Student: What chemical problem does this site on Peptidase P60 from Rhizobium pose?

Tutor: It mixes greasy and aromatic side chains with charges of both signs, spread over helices and loops. A binder has to cover the nonpolar parts without stranding polar groups away from water. All structures and outcomes here are computed, with nothing measured.

Student: Here is the target: MSAAGERIVAVAETWIGTPYRHQGATRGIGCDCIGLIRGIWRELYGEEPEPVAPYAPDWAERGGEDRLLVAGIRLFGPALGVGQMQPGDLLLFRWRPDTMVKHAGILAGPSHFIHAYEQMAVTRSVLVPSWRRKIAAVHRFPTARDEGQSPASK

And the starting nanobody, numbered sequentially like the target: QVQLVESGGGSVQAGGSLRLSCAASGTASKLQTLGWFRQAPGKEREGVAALNKLFESTYYADSVKGRFTVSLDNAKNTVYLQMNSLKPEDTALYYCAASPKVTLRPFLPSKYDYWGQGTQVTVSA

Folding the sequences together gives this model.
Amino acid sequence: MSAAGERIVAVAETWIGTPYRHQGATRGIGCDCIGLIRGIWRELYGEEPEPVAPYAPDWAERGGEDRLLVAGIRLFGPALGVGQMQPGDLLLFRWRPDTMVKHAGILAGPSHFIHAYEQMAVTRSVLVPSWRRKIAAVHRFPTARDEGQSPASK
Amino acid sequence: QVQLVESGGGSVQAGGSLRLSCAASGTASKLQTLGWFRQAPGKEREGVAALNKLFESTYYADSVKGRFTVSLDNAKNTVYLQMNSLKPEDTALYYCAASPKVTLRPFLPSKYDYWGQGTQVTVSA
Repeated sequence: MSAAGERIVAVAETWIGTPYRHQGATRGIGCDCIGLIRGIWRELYGEEPEPVAPYAPDWAERGGEDRLLVAGIRLFGPALGVGQMQPGDLLLFRWRPDTMVKHAGILAGPSHFIHAYEQMAVTRSVLVPSWRRKIAAVHRFPTARDEGQSPASK
Repeated sequence: QVQLVESGGGSVQAGGSLRLSCAASGTASKLQTLGWFRQAPGKEREGVAALNKLFESTYYADSVKGRFTVSLDNAKNTVYLQMNSLKPEDTALYYCAASPKVTLRPFLPSKYDYWGQGTQVTVSA
């Protein structure tokens, strides 16, 4: 497990028990699945990933664009293969292959992930086969935002 | 409660080399992002090189890439800037900066909590 992955999982663990709340992003008070990811991002980088606009409870089920999938690529970069996932990675889920991405969580170990689930709070769940089959994308938290300078070339 | 002290500045002729050091004291083990900035007279402070301990990554301004190398000695809490093939345009006051947080924008001065006093580098033609 990388040092970055360990830090991200540790942050996510401090959110466990936060009640589910639509559009919430405040540890201990309330968050939804996106709010959990935004909270972790804020704690890790000290800033919001992007401005937050109000959204309806059925946001993921509307429009022609797969908004979470697109946002994942925009904020985190290209998706990784499922075989490359590591603790600390963002997992994006769709309930069925023909639906939009609707859920998100953080891989917390080889068989567990942390997420805000609507009928519960932020919780650690076993990544059983039915959850694994719903993974639509895997993303790693980014190291840089601007294209102007890259890490030193090898 | 971190203090940063730069050293190693001086005067050299174009094509020469210098190695800057920045010793960090206090709660330096909690620092995650360390960077070098420079400011020439009449110009804005600009990022030169940076490193991030969590992601183990280094960053360079286009103007210095391939000539400058940033590195960290964790045991001494000291960050270095090796400057090779120096040019008159590199003449500036060089600052060490540090933050306990990672950042996706390591060349923004506002992302840094601690700053050194600076060390002068002068490159003559």

How do they meet?

Tutor: The binder's CDR2 lays L54 and F55 against the helix around target A4. In CDR3, L104 nestles among target W41, Y45 and P142 through R145, while K111 pairs with target E47.

Student: What does N to T at position 52 of the binder do?

Tutor: It comes out behind the starting design in the prediction, with no reliable pose. N52, in CDR2, has no steady target contact, so contacts don't explain the loss.

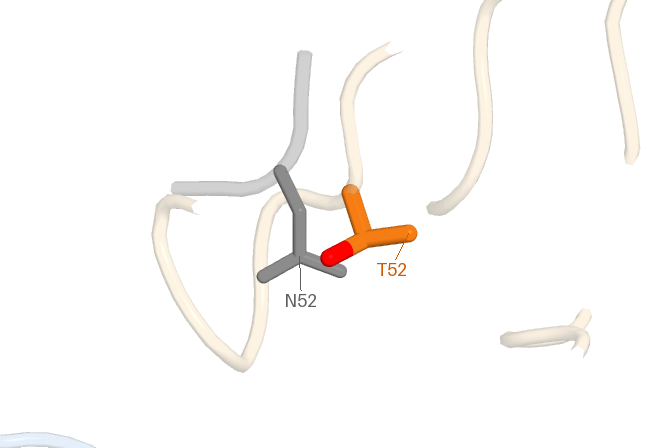
N to T at position 52, with no target residue near enough to draw; close-ups show old side chains gray, new ones orange and target residues blue. In every panel, a dashed line is a polar contact in that particular model; the text follows the consensus of the predictions, so the two can differ.

Student: How about L to F at position 104 with R to M at 105?

Tutor: That pair falls far behind, and the modelled pose becomes uncertain. L104 has a backbone hydrogen bond to target R145 besides its packing, and R105 lies against that same positive residue. Methionine removes a like-charge pairing, but phenylalanine may fit poorly; this round cannot separate them.

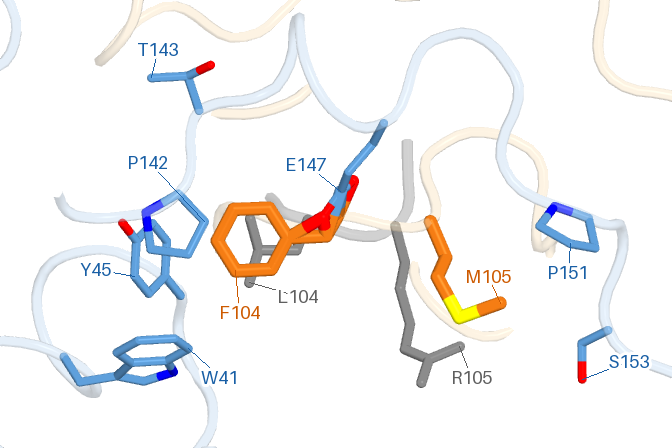
L to F at position 104 and R to M at 105, with target residues including W41, Y45 and P142.

Student: And F to Y at position 55, L to M at 104 and K to S at 111?

Tutor: The prediction puts them far behind, without a dependable pose. Together they alter F55's packing on target A4, Y45 and T143, reshape the side chain beside target W41, and remove the charge that pairs with E47. Any of these could be responsible.

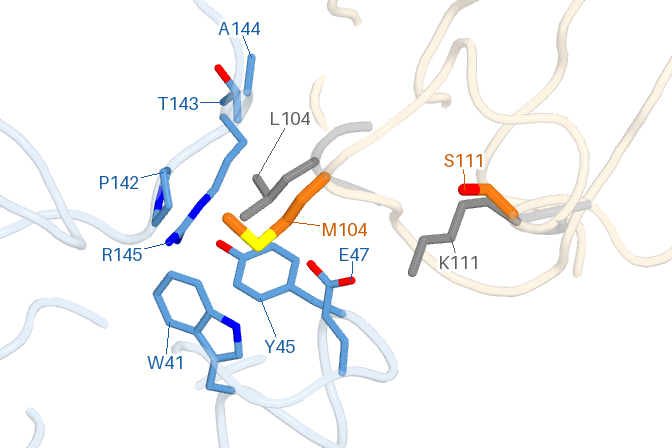
L to M at position 104 and K to S at 111, laid onto the parent's pose, with target W41, Y45 and E47.

Student: What about L to Y at position 54?

Tutor: It comes out far behind, with no convincing placement. L54 rests on target A3, A4 and R7, and a larger, rigid ring plausibly cannot lie as snugly against that helix.

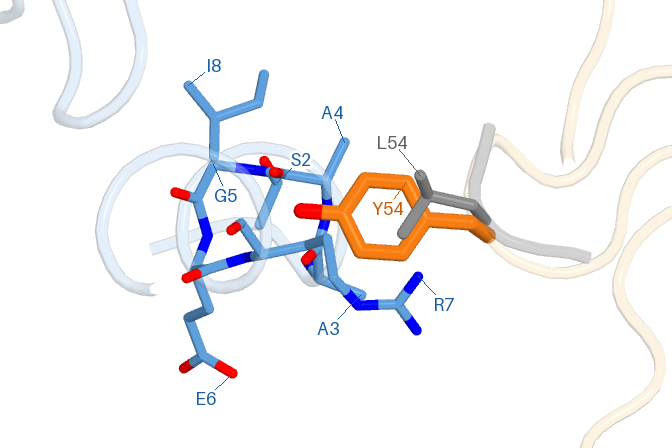
L to Y at position 54, laid onto the parent's pose, with target A3, A4 and R7.

Student: Suppose we combine F to Y at position 55 with S to R at 57?

Tutor: The variant lands far behind in the prediction, its pose unresolved. S57 only grazes target T143, so arginine adds bulk and charge at the edge, while tyrosine adds a hydroxyl to a packed ring. Either might interfere.

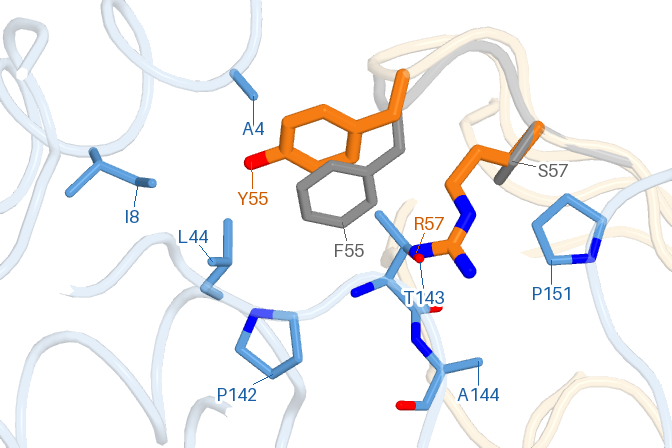
F to Y at position 55 and S to R at 57, laid onto the parent's pose, with target A4, P142 and T143.

Student: And F to L at position 55 alone?

Tutor: That comes out far behind too, and no trustworthy pose emerges. Leucine is still greasy, which suggests that bridging target A4, Y45 and T143 takes phenylalanine's size and flat shape.

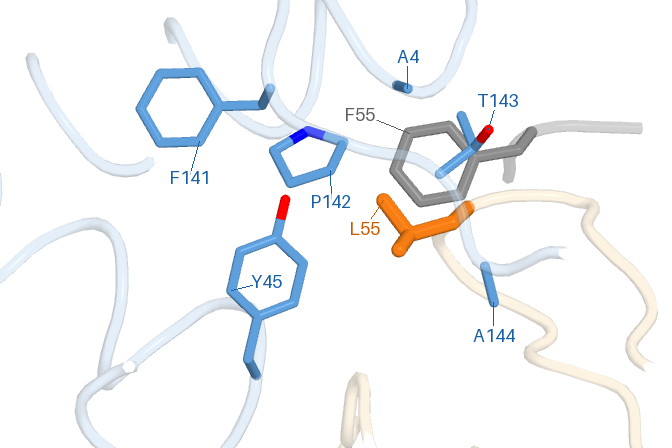
F to L at position 55, with target A4, Y45 and T143.

Student: What happens with E to D at position 56, K to Y at 101 and V to T at 102?

Tutor: They come out ahead in the prediction and enter the parent sequence. Where K101 merely brushed target E43 and G46, Y101 packs against Y45 and G46. V102 leaned on target L44 and Y45; T102 keeps Y45 and forms a backbone hydrogen bond with L44. Position 56 has no steady contact either way. Binder F55 also trades Y45 for F141 and P142, and L54 leaves A3. CDR3 may be seated better, but no single mutation can take the credit.

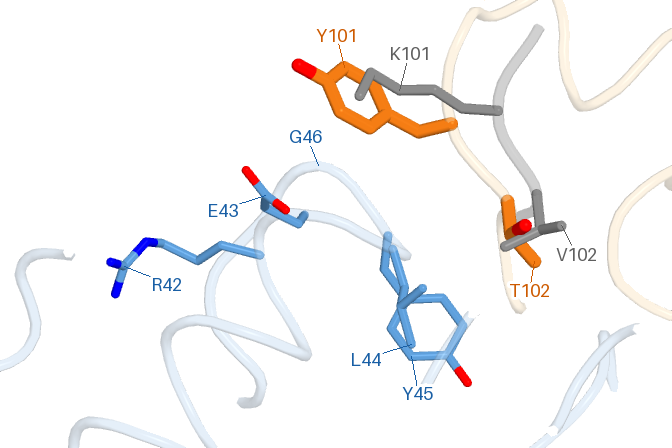
K to Y at position 101 and V to T at 102, with target L44, Y45 and G46.

Student: Building on that, Q to E at position 32 with N to Q at 52?

Tutor: The prediction places this ahead, and both carry forward. In CDR1, Q32 had no steady partner, whereas E32 forms a salt bridge with target R7. Q52 now just reaches target A144. The charge pair is the likelier explanation, though it isn't isolated.

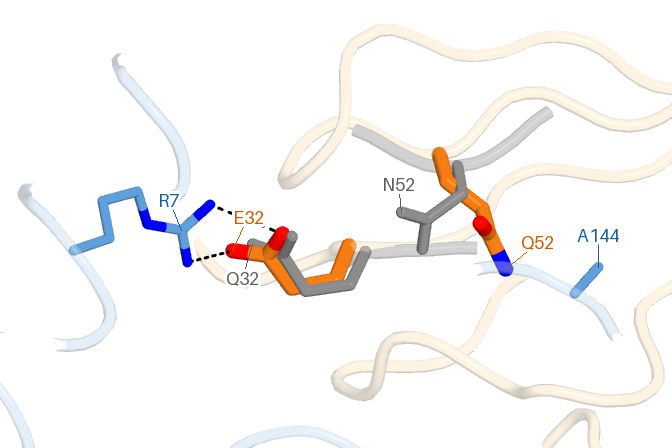
Q to E at position 32 and N to Q at 52, with target R7 and A144.

Student: How do K to F at position 53, T to D at 102 and L to F at 104 fare?

Tutor: Far behind the new parent sequence, with the predicted pose in doubt. K53 only skims target R7, but the other mutations bring a charge beside target L44 and Y45 and a ring into leucine's niche. Both are plausible culprits.

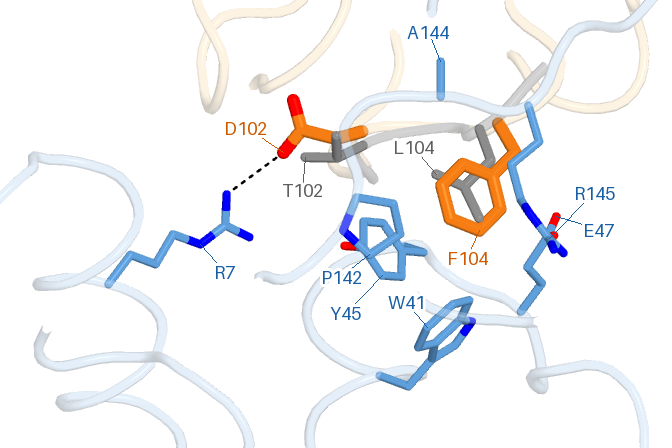
L to F at position 104 and T to D at 102, with target residues including W41, Y45 and R145.

Student: What about T to I at position 102?

Tutor: It comes out far behind in the prediction. Isoleucine keeps the backbone bond to target L44 and packs on L44 and Y45, but the pose shifts, and binder L104 loses target W41 and R145. Perhaps this position accommodates valine or threonine but little more bulk.

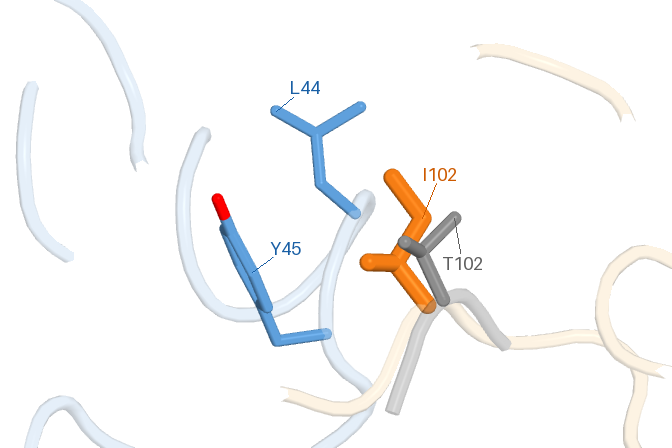
T to I at position 102, with target L44 and Y45.

Student: And L to K at position 104 with R to A at 105?

Tutor: These drop far behind, with no settled pose. Lysine brings a charge to the hydrophobic patch at target W41, Y45 and P142. Alanine removes the salt bridge that R105 makes with target D146 in the current parent sequence.

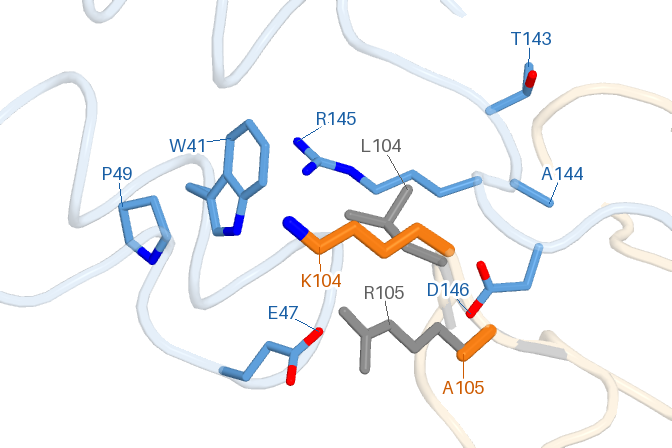
L to K at position 104 and R to A at 105, laid onto the parent's pose, with target W41, R145 and D146.

Student: Does Y to F at position 101 change anything?

Tutor: It comes out about level, so the parent sequence stays. Either ring covers target Y45 and G46, suggesting the hydroxyl contributes little. Binder L104 loses its packing on R145 without evident cost.

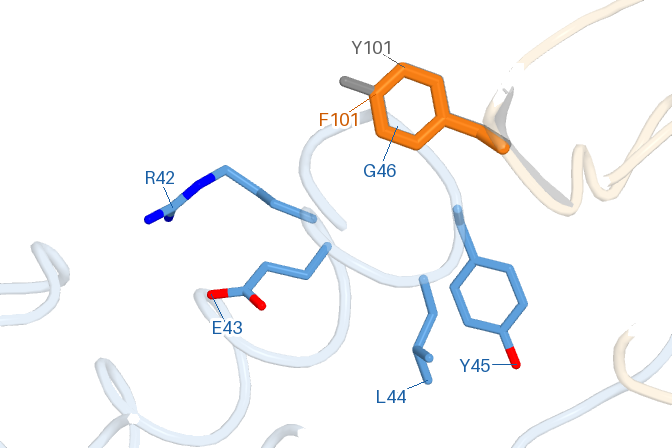
Y to F at position 101, with target Y45 and G46.

Student: And R to H at position 105?

Tutor: The prediction is roughly even, and R105 is retained. Histidine gives up target D146 and only brushes E47. Binder Y59 gains target R145, while L104 loses it and T102 leaves Y45. The D146 salt bridge looks dispensable.

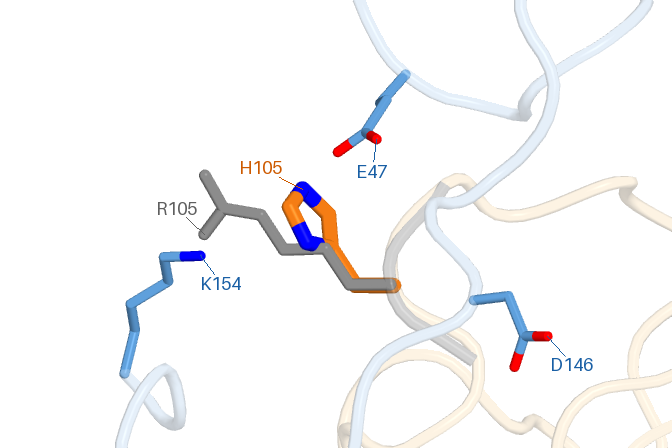
R to H at position 105, with target E47 and D146.

Student: What does L to Y at position 104 do?

Tutor: It comes out far behind. Tyrosine still touches target W41, Y45 and R145 and keeps the backbone bond, but loses P142. This mutation stands alone, and it suggests the niche suits leucine's compact, branched shape.

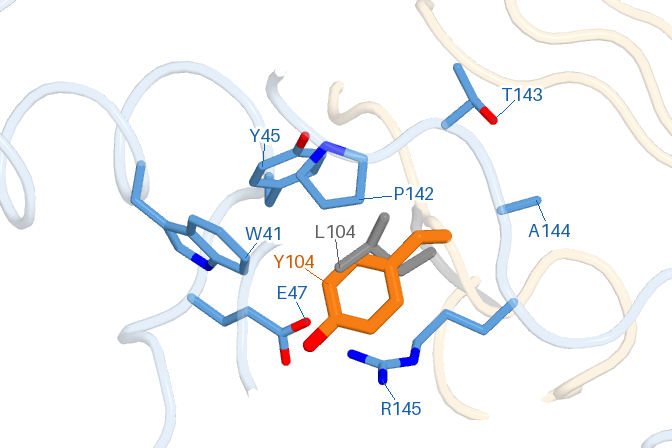
L to Y at position 104, with target W41, Y45, P142 and R145.

Student: How about D to S at position 113?

Tutor: This comes out ahead in the prediction and is kept. Neither side chain, in CDR3, steadily contacts the target, so the effect is presumably indirect. The pose shifts: target R145 gains a backbone hydrogen bond from binder T58 and packing from Y59, L104 exchanges R145 for E147, and T102 leaves Y45.

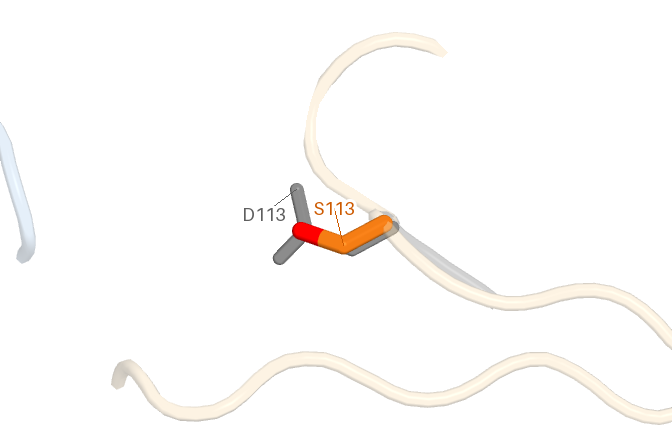
D to S at position 113, with no target residue near enough to draw.

Student: Which design is best overall?

Tutor: That one, carrying E32, Q52, D56, Y101, T102 and S113. It is predicted far ahead of the start, with a confidently modelled interface.

Its sequence is: QVQLVESGGGSVQAGGSLRLSCAASGTASKLETLGWFRQAPGKEREGVAALQKLFDSTYYADSVKGRFTVSLDNAKNTVYLQMNSLKPEDTALYYCAASPYTTLRPFLPSKYSYWGQGTQVTVSA

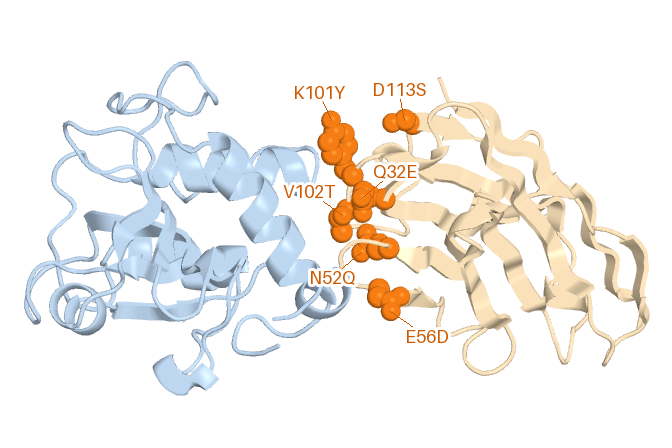
The whole final complex, target pale blue and binder pale orange, with side chains that differ from the start as orange spheres.

Student: So what does this target want from a binder?

Tutor: The predictions favor leucine at binder position 104 against target W41, Y45 and P142, leucine at 54 against A4 and R7, and phenylalanine at 55 across A4, P142 and T143. They also favor an aromatic ring at 101, a small residue such as threonine at 102, and serine over aspartate at 113. Around this core, binder T58 and Y59 hold target A144 and R145, while E32 and K111 complement target R7 and E47, though neither salt bridge is tested alone. Position 105 tolerates histidine. Avoid tyrosine at 54 or 104, leucine at 55 and isoleucine at 102: here, predicted fit depends on shape as much as greasiness.